# Fitting a minibinder to a GyrI-like domain

How can a small protein cover oily and aromatic side chains while also accommodating the charges and backbone groups around them? That is the problem posed by this site on a GyrI-like domain-containing protein from Clostridium, where helices, strands and loops meet.

The target sequence is: MYNKSEKKKEWVTNPFSITGQIQLKKVEEFQVVYIRHTGNYTSLAKEYARLMENLFRAAAKQKLLKADENQVLAMYHDNPEFGKEEQFRTSLCITVPKSCTAKEDGILGVMTIEGGLYNFRFFS

The starting binder, 71 residues long, is: ENIDIKFETEKGKVKMPDGSIRPAELFFITYRDLDDPDSPEEFFIIWIHQADGRLLPINFPTLEEARRLLQ

Modelled complex:
């Protein structure tokens, strides 16, 4: 018996960036530390370098940085077709290595990303 | 915490698969834990470019691989 109705997760909640060629991948559950930005994407474009620096400094202080294990990613929590753009939420994230324990502090949030099927776009 | 972390950035343009050229910024980050003499120096190489009004981070293991995207 063949099942043709496997459900895919919505892209608005996808934690991975779009980069080109689309591939479906099953991803196991993982943790990130993050800094959240609230605002339109023009303001995000002006501030992201500062957010990157603050993110990495805070992660370093928690001993979370291991170059061959961390990935930087951006999560977009709102649909840009709806709502007030000044309220759009973006999380700039670093993945937490399995050997590490992350803690929320005054700078970093911690969240767990559910496993599932995600669409990835890659340059080739 | 006793850490040494440095940020260097390079703005550039990246040729996309569709032939368009888009602005992007390369982040080169070096990190060392000064409290641990056995800790290696760590390097993080990330391009950030814009797609559809959103930022798209791309992680690389080496500067050589990251620089192949430069015009």
């Amino acid at each position: 018996m063949y099942n043709k109705s496997e459900k895919k997760k919505e892209w608005v909640t996808n934690p991975f960036s779009i980069t080109g060629q689309i591939q479906l991948k099953k991803v196991e559950e993982f943790q990130v530390v993050y800094i959240r930005h609230t605002g339109n994407y023009t303001s995000l474009a002006k501030e992201y370098a500062r957010l990157m620096e603050n993110l990495f400094r805070a992660a370093a202080k928690q001993k979370l940085l291991k170059a061959d294990e961390n990935q930087v990613l951006a999560m977009y929590h709102d649909n840009p077709e709806f709502g007030k753009e000044e309220q759009f939420r973006t999380s700039l994230c670093i993945t937490v290595p399995k050997s590490c324990t992350a803690k929320e502090d005054g700078i970093l949030g911690v969240m767990t990303i559910e496993g599932g099927l995600y669409n990835f776009r890659f340059f080739s | 915490e006793n850490i040494d972390i440095k940020f260097e950035t390079e703005k550039g343009k990246v040729k996309m698969p569709d032939g368009s050229i888009r602005p992007a910024e390369l982040f080169f980050i070096t990190y060392r834990d000064l409290d641990d003499p056995d800790s290696p120096e760590e390097f993080f190489i990330i391009w950030i470019h814009q797609a559809d009004g959103r930022l798209l981070p791309i992680n690389f293991p080496t500067l050589e691989e990251a620089r192949r995207l430069l015009q």

Every structure and outcome here reflects a computed view of the interface, not a laboratory measurement. Each round mutates the current lead, the best binder so far, and compares the result with it.

## Round 1: Y31->V

Binder Y31, on the second strand, rests against target A60 and L65. Is the valine variant predicted to be the better binder?

No, it is predicted to be far worse. Valine only grazes those residues and the binder shifts, suggesting that this position needs more reach.

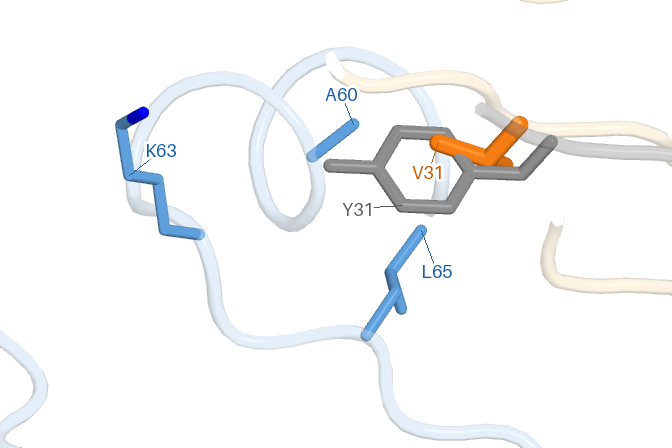
Y31->V is shown with the old side chain gray, the new one orange, and target A60, K63 and L65 blue. Here and below, any dashes link polar atoms that lie close in one sampled model; the text follows the consensus of the predictions, so the two can differ.

## Round 2: I3->L

Binder I3, on the first strand, touches target A60. How does leucine stack up against the current lead?

Predicted binding is roughly level, and the mutation is not kept. Leucine also reaches target K61, but this extra contact apparently adds little.

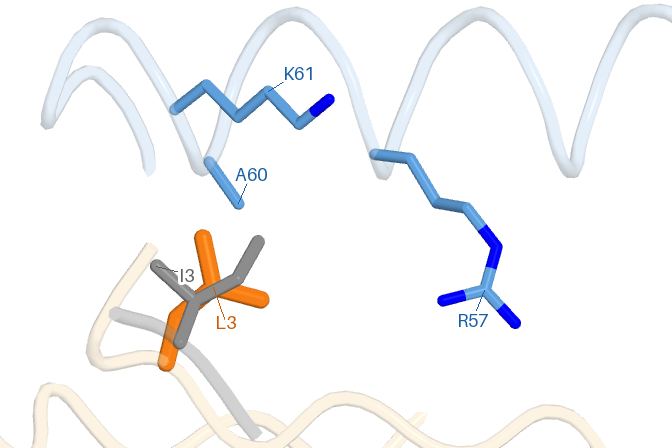
I3->L is shown beside target R57, A60 and K61.

## Round 3: F7->M/R54->K

The binder's first-strand F7 lies against target E53, F56 and R57, and its fourth-strand R54 against target Y41 and Y76. Does this pair of mutations improve recognition?

No, predicted recognition worsens sharply. Methionine contacts target M52 and E53, leaving F56 and R57, while lysine keeps both tyrosines. Losing the broad aromatic ring may hurt, but either mutation could be responsible.

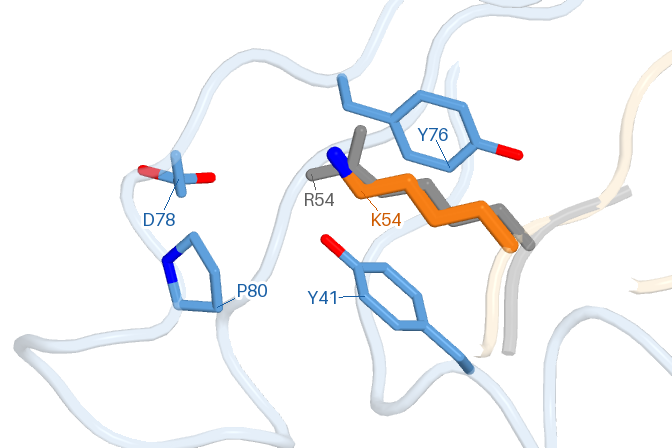
R54->K is shown with target Y41, Y76, D78 and P80.

## Round 4: E25->L

Binder E25, on the second strand, touches and hydrogen-bonds to target Y48. What does leucine do to binding strength?

Computed binding strength falls steeply. Leucine finds no steady partner, so the likely cost is losing hold of target Y48 from this position altogether.

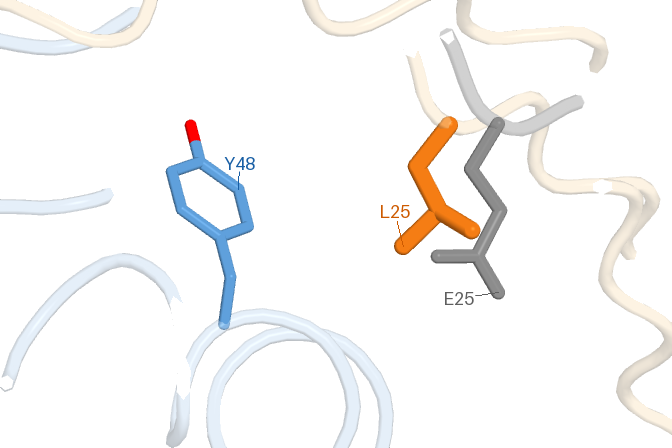
E25->L is shown beside target Y48.

## Round 5: I5->R/F44->R

The binder's first-strand I5 meets target F56 and R57, and its third-strand F44 nestles among target F56, L65, K66, A67 and N70. Is it true that two arginines would boost affinity?

False; predicted affinity drops sharply, and the binder cannot be placed reliably. Charges are probably unwelcome around the oily target F56, though the two effects cannot be separated.

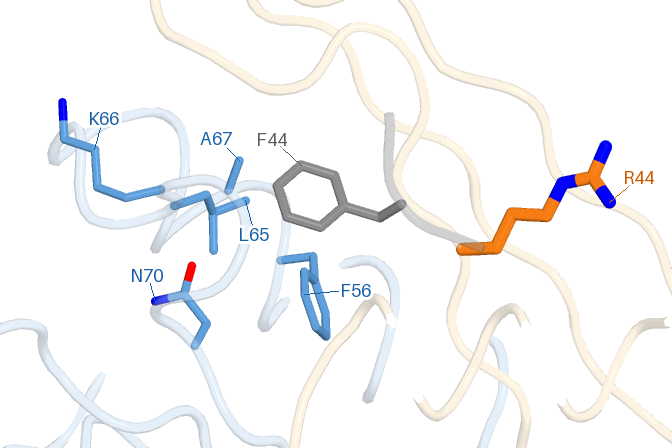
F44->R is shown with target F56, L65, K66, A67 and N70.

## Round 6: I48->M/P57->Q

The binder's third-strand I48 touches target Y48 and M52, and its fourth-strand P57 sits on target V72, L73 and A74. Gain, loss, or wash?

A large predicted loss. The binder moves, methionine has no steady contact, and glutamine hydrogen-bonds to the backbone of target V72. That bond seems a poor exchange for the nonpolar packing lost at both positions.

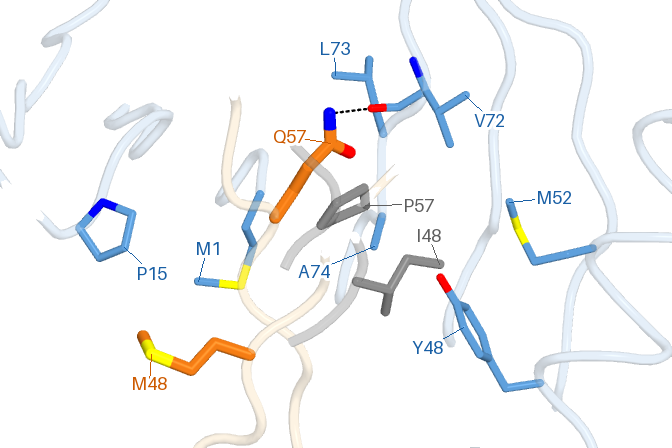
I48->M/P57->Q is shown with target M1, P15, Y48, M52, V72, L73 and A74.

## Round 7: P57->R

Binder P57, over target V72, L73 and A74, now changes alone. Is the arginine variant predicted to bind better?

No, it is predicted to be much worse. Arginine hydrogen-bonds to target Q71 and the V72 backbone, but leaves L73 and A74 as the binder shifts. Proline's compact ring probably fits this strand better than a long polar chain.

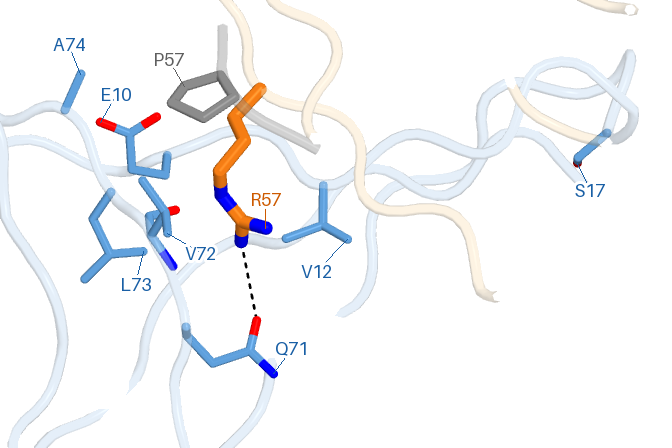
P57->R is shown with target residues including Q71, V72, L73 and A74.

## Round 8: E42->Q

Binder E42, on the third strand, touches target A67 and hydrogen-bonds to its backbone. How does glutamine compare with the current lead?

It is about level in modelled binding and is not kept. In a shifted pose, the amide bonds to the backbone of target L65 and A67 and touches K66. The negative charge appears dispensable.

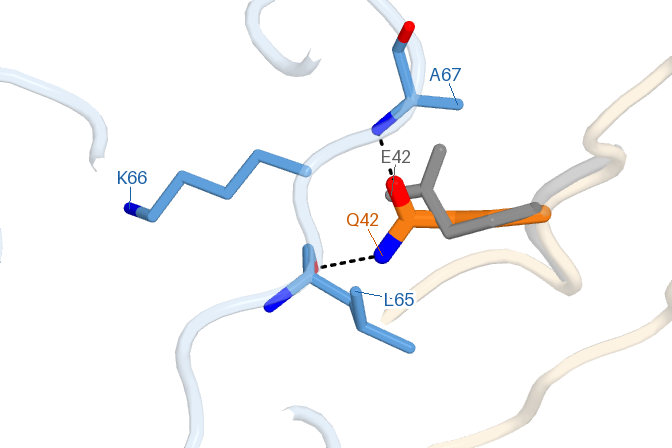
E42->Q is shown beside target L65, K66 and A67.

## Round 9: F43->P

Binder F43, on the third strand, only brushes target A67. Does proline improve recognition?

No, predicted recognition worsens. Proline makes no lasting contact, the binder moves, and its E42 leaves target A67. Lacking a backbone NH, proline may disturb the strand here.

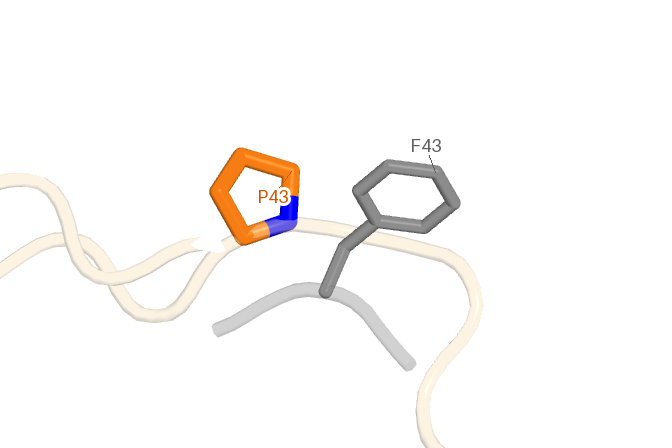
F43->P is shown with no target residue close enough to draw.

## Round 10: E25->I/F44->V

Binder E25 hydrogen-bonds to target Y48, while binder F44 covers target F56, L65, K66, A67 and N70. How does replacing both affect binding strength?

Predicted binding strength increases, and this variant becomes the current lead. Isoleucine rests on target Y48, while valine has no steady contact. The binder resettles, bringing its P17 to target G20, its P40 to target L65, and its D36 into a salt bridge with target K66.

Both new residues are beta-branched, which suits strands and may favor this pose, but neither can take the credit alone.

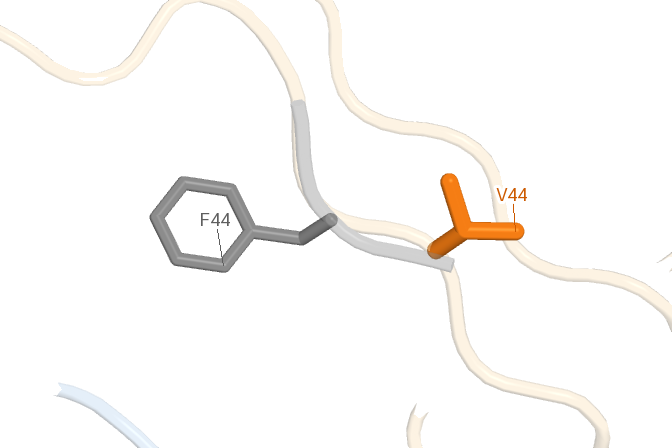
F44->V is shown with the old binder laid onto the new pose and no target residue close enough to draw.

## Round 11: F7->N/R54->L

Binder F7 still covers target E53, F56 and R57. Binder R54 now touches target Y41, Y76 and P80 and hydrogen-bonds to the D78 backbone. Is it true that these mutations would raise affinity?

False; expected affinity falls greatly. Asparagine keeps only target E53, with a hydrogen bond, and leucine keeps only the tyrosines. Either shorter side chain could explain the loss.

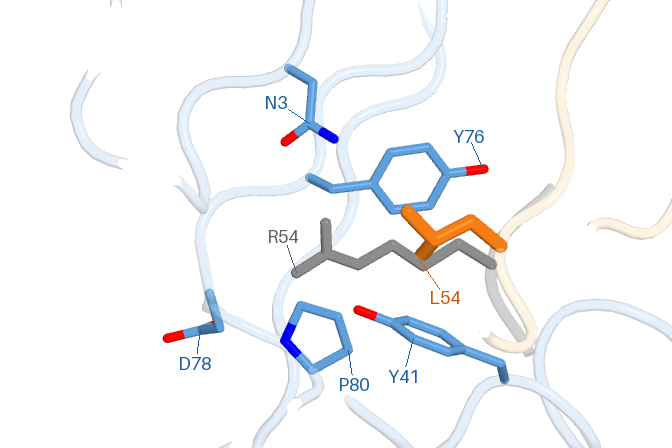
R54->L is shown with target N3, Y41, Y76, D78 and P80.

## Round 12: L56->E

Binder L56, on the fourth strand, has no steady partner on the target. Is glutamate a gain, a loss, or a wash?

A predicted gain, carried forward into the current lead. Glutamate touches target V12 and forms a salt bridge with R121, and this charge pairing is the likely benefit. Binder H49 and R54 also gain hydrogen bonds to target Y48 and Y41 respectively, while binder I25 leaves target Y48.

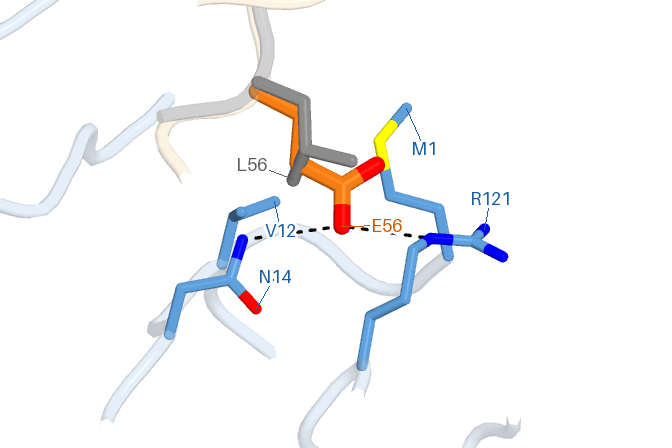
L56->E is shown with target M1, V12, N14 and R121.

## Round 13: Q50->I

Binder Q50, on the third strand, makes no lasting target contact. Is the isoleucine variant predicted to be the better binder?

No, it is predicted to be worse. Isoleucine finds no partner either, so its own contacts do not explain the result. The effect may be indirect, since binder H49 and R54 lose their new hydrogen bonds.

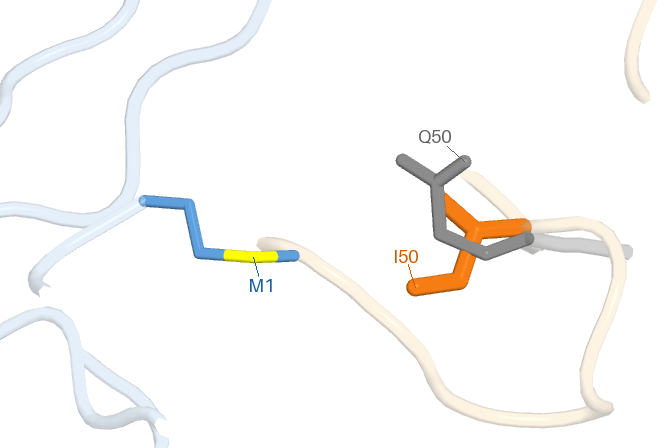
Q50->I is shown near target M1.

## Round 14: R54->K

Binder R54 touches target Y41, Y76 and P80, hydrogen-bonding to Y41 and the D78 backbone. Where does lysine stand against the current lead?

Far behind in predicted binding. The pose shifts, and lysine keeps the tyrosine packing but loses target P80 and both bonds. Since the charge is unchanged, arginine's flat guanidinium group, with its several hydrogen-bond donors, seems to be what matters.

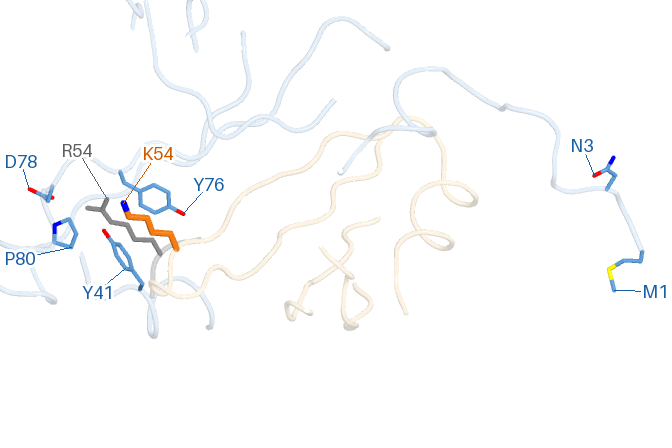
R54->K is shown with target M1, N3, Y41, Y76, D78 and P80.

## Round 15: H49->Y/P57->Q

The binder's third-strand H49 hydrogen-bonds to target Y48, and its P57 fits against target V12, V72, L73 and A74. Do these mutations improve recognition?

No, modelled recognition is far worse. Tyrosine meets target A45 instead of Y48, and glutamine keeps only target V72 and L73. This fits the earlier losses on replacing proline, though the tyrosine may contribute.

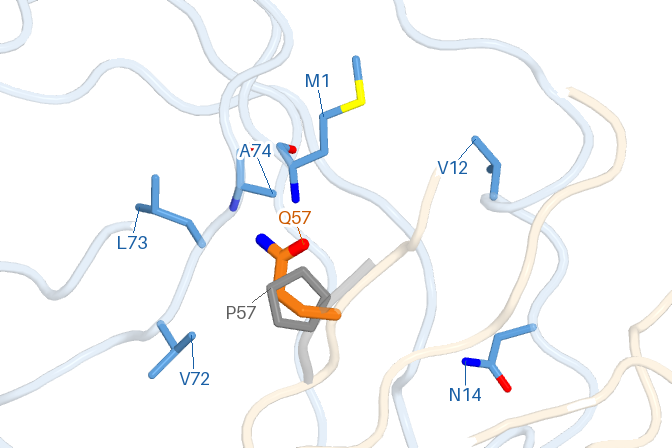
P57->Q is shown with target M1, V12, N14, V72, L73 and A74.

## Round 16: I5->Q

Binder I5 leans on target F56 and R57. What is glutamine's impact on binding strength?

Predicted binding strength decreases. Glutamine merely skims target F56, R57 and A60, and binder H49 and R54 lose their bonds to the target's tyrosines. A polar amide probably covers this helix less well than a branched hydrocarbon.

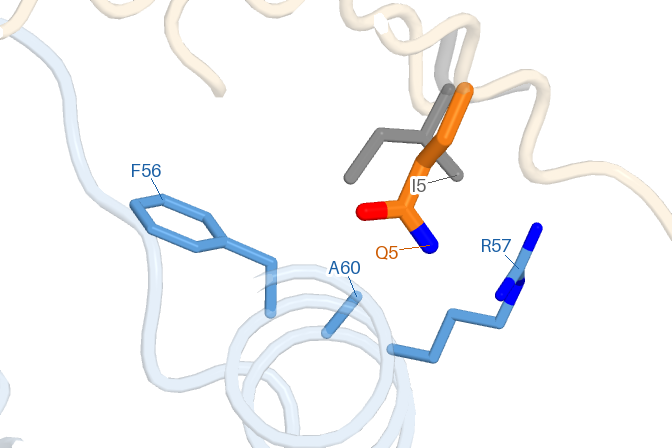
I5->Q is shown beside target F56, R57 and A60.

## What does this target want from a binder?

The best design overall carries E25->I/F44->V/L56->E. It is predicted to bind better than the start, with a confidently modelled interface.

Its sequence is: ENIDIKFETEKGKVKMPDGSIRPAILFFITYRDLDDPDSPEEFVIIWIHQADGRLEPINFPTLEEARRLLQ

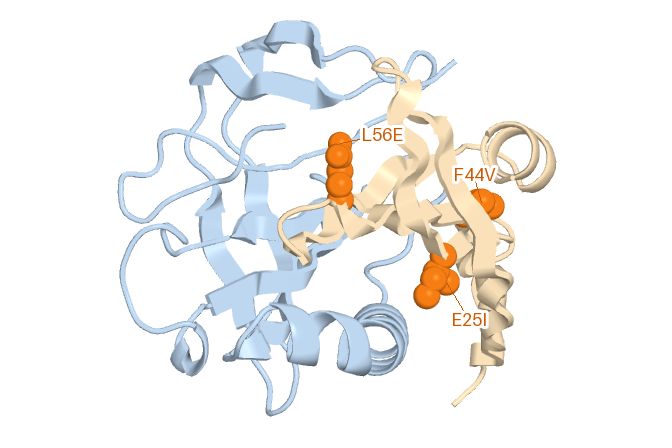
The whole final complex is shown with the target pale blue, the binder pale orange, and side chains that differ from the start as orange spheres.

The predictions favor hydrophobic and aromatic cover for the target's helical face from Y48 to A60, supplied by binder I5, F7, F27, I29 and Y31. In the final pose, the binder's third strand adds F43, I45 and W47 to the patch around target M52, F56 and V72, while binder H49 hydrogen-bonds to target Y48.

Along the binder's fourth strand, they favor specific chemistry: arginine at 54 for target Y41 and the D78 backbone, glutamate at 56 for target R121, and compact proline at 57 over target V72 to A74. Binder L55 and N59 add hydrogen bonds to the target's backbone, though neither is mutated here.

The predictions disfavor shrinking binder Y31 to valine, putting polar side chains at 5 or 57, proline at 43 or isoleucine at 50, and treating lysine as equivalent to arginine at 54. Isoleucine at 25 and valine at 44 are supported only as a pair, and leucine at 25 alone fares poorly. Overall, they favor adding a polar partner where existing packing survives, and avoiding trades of snug packing for a hydrogen bond.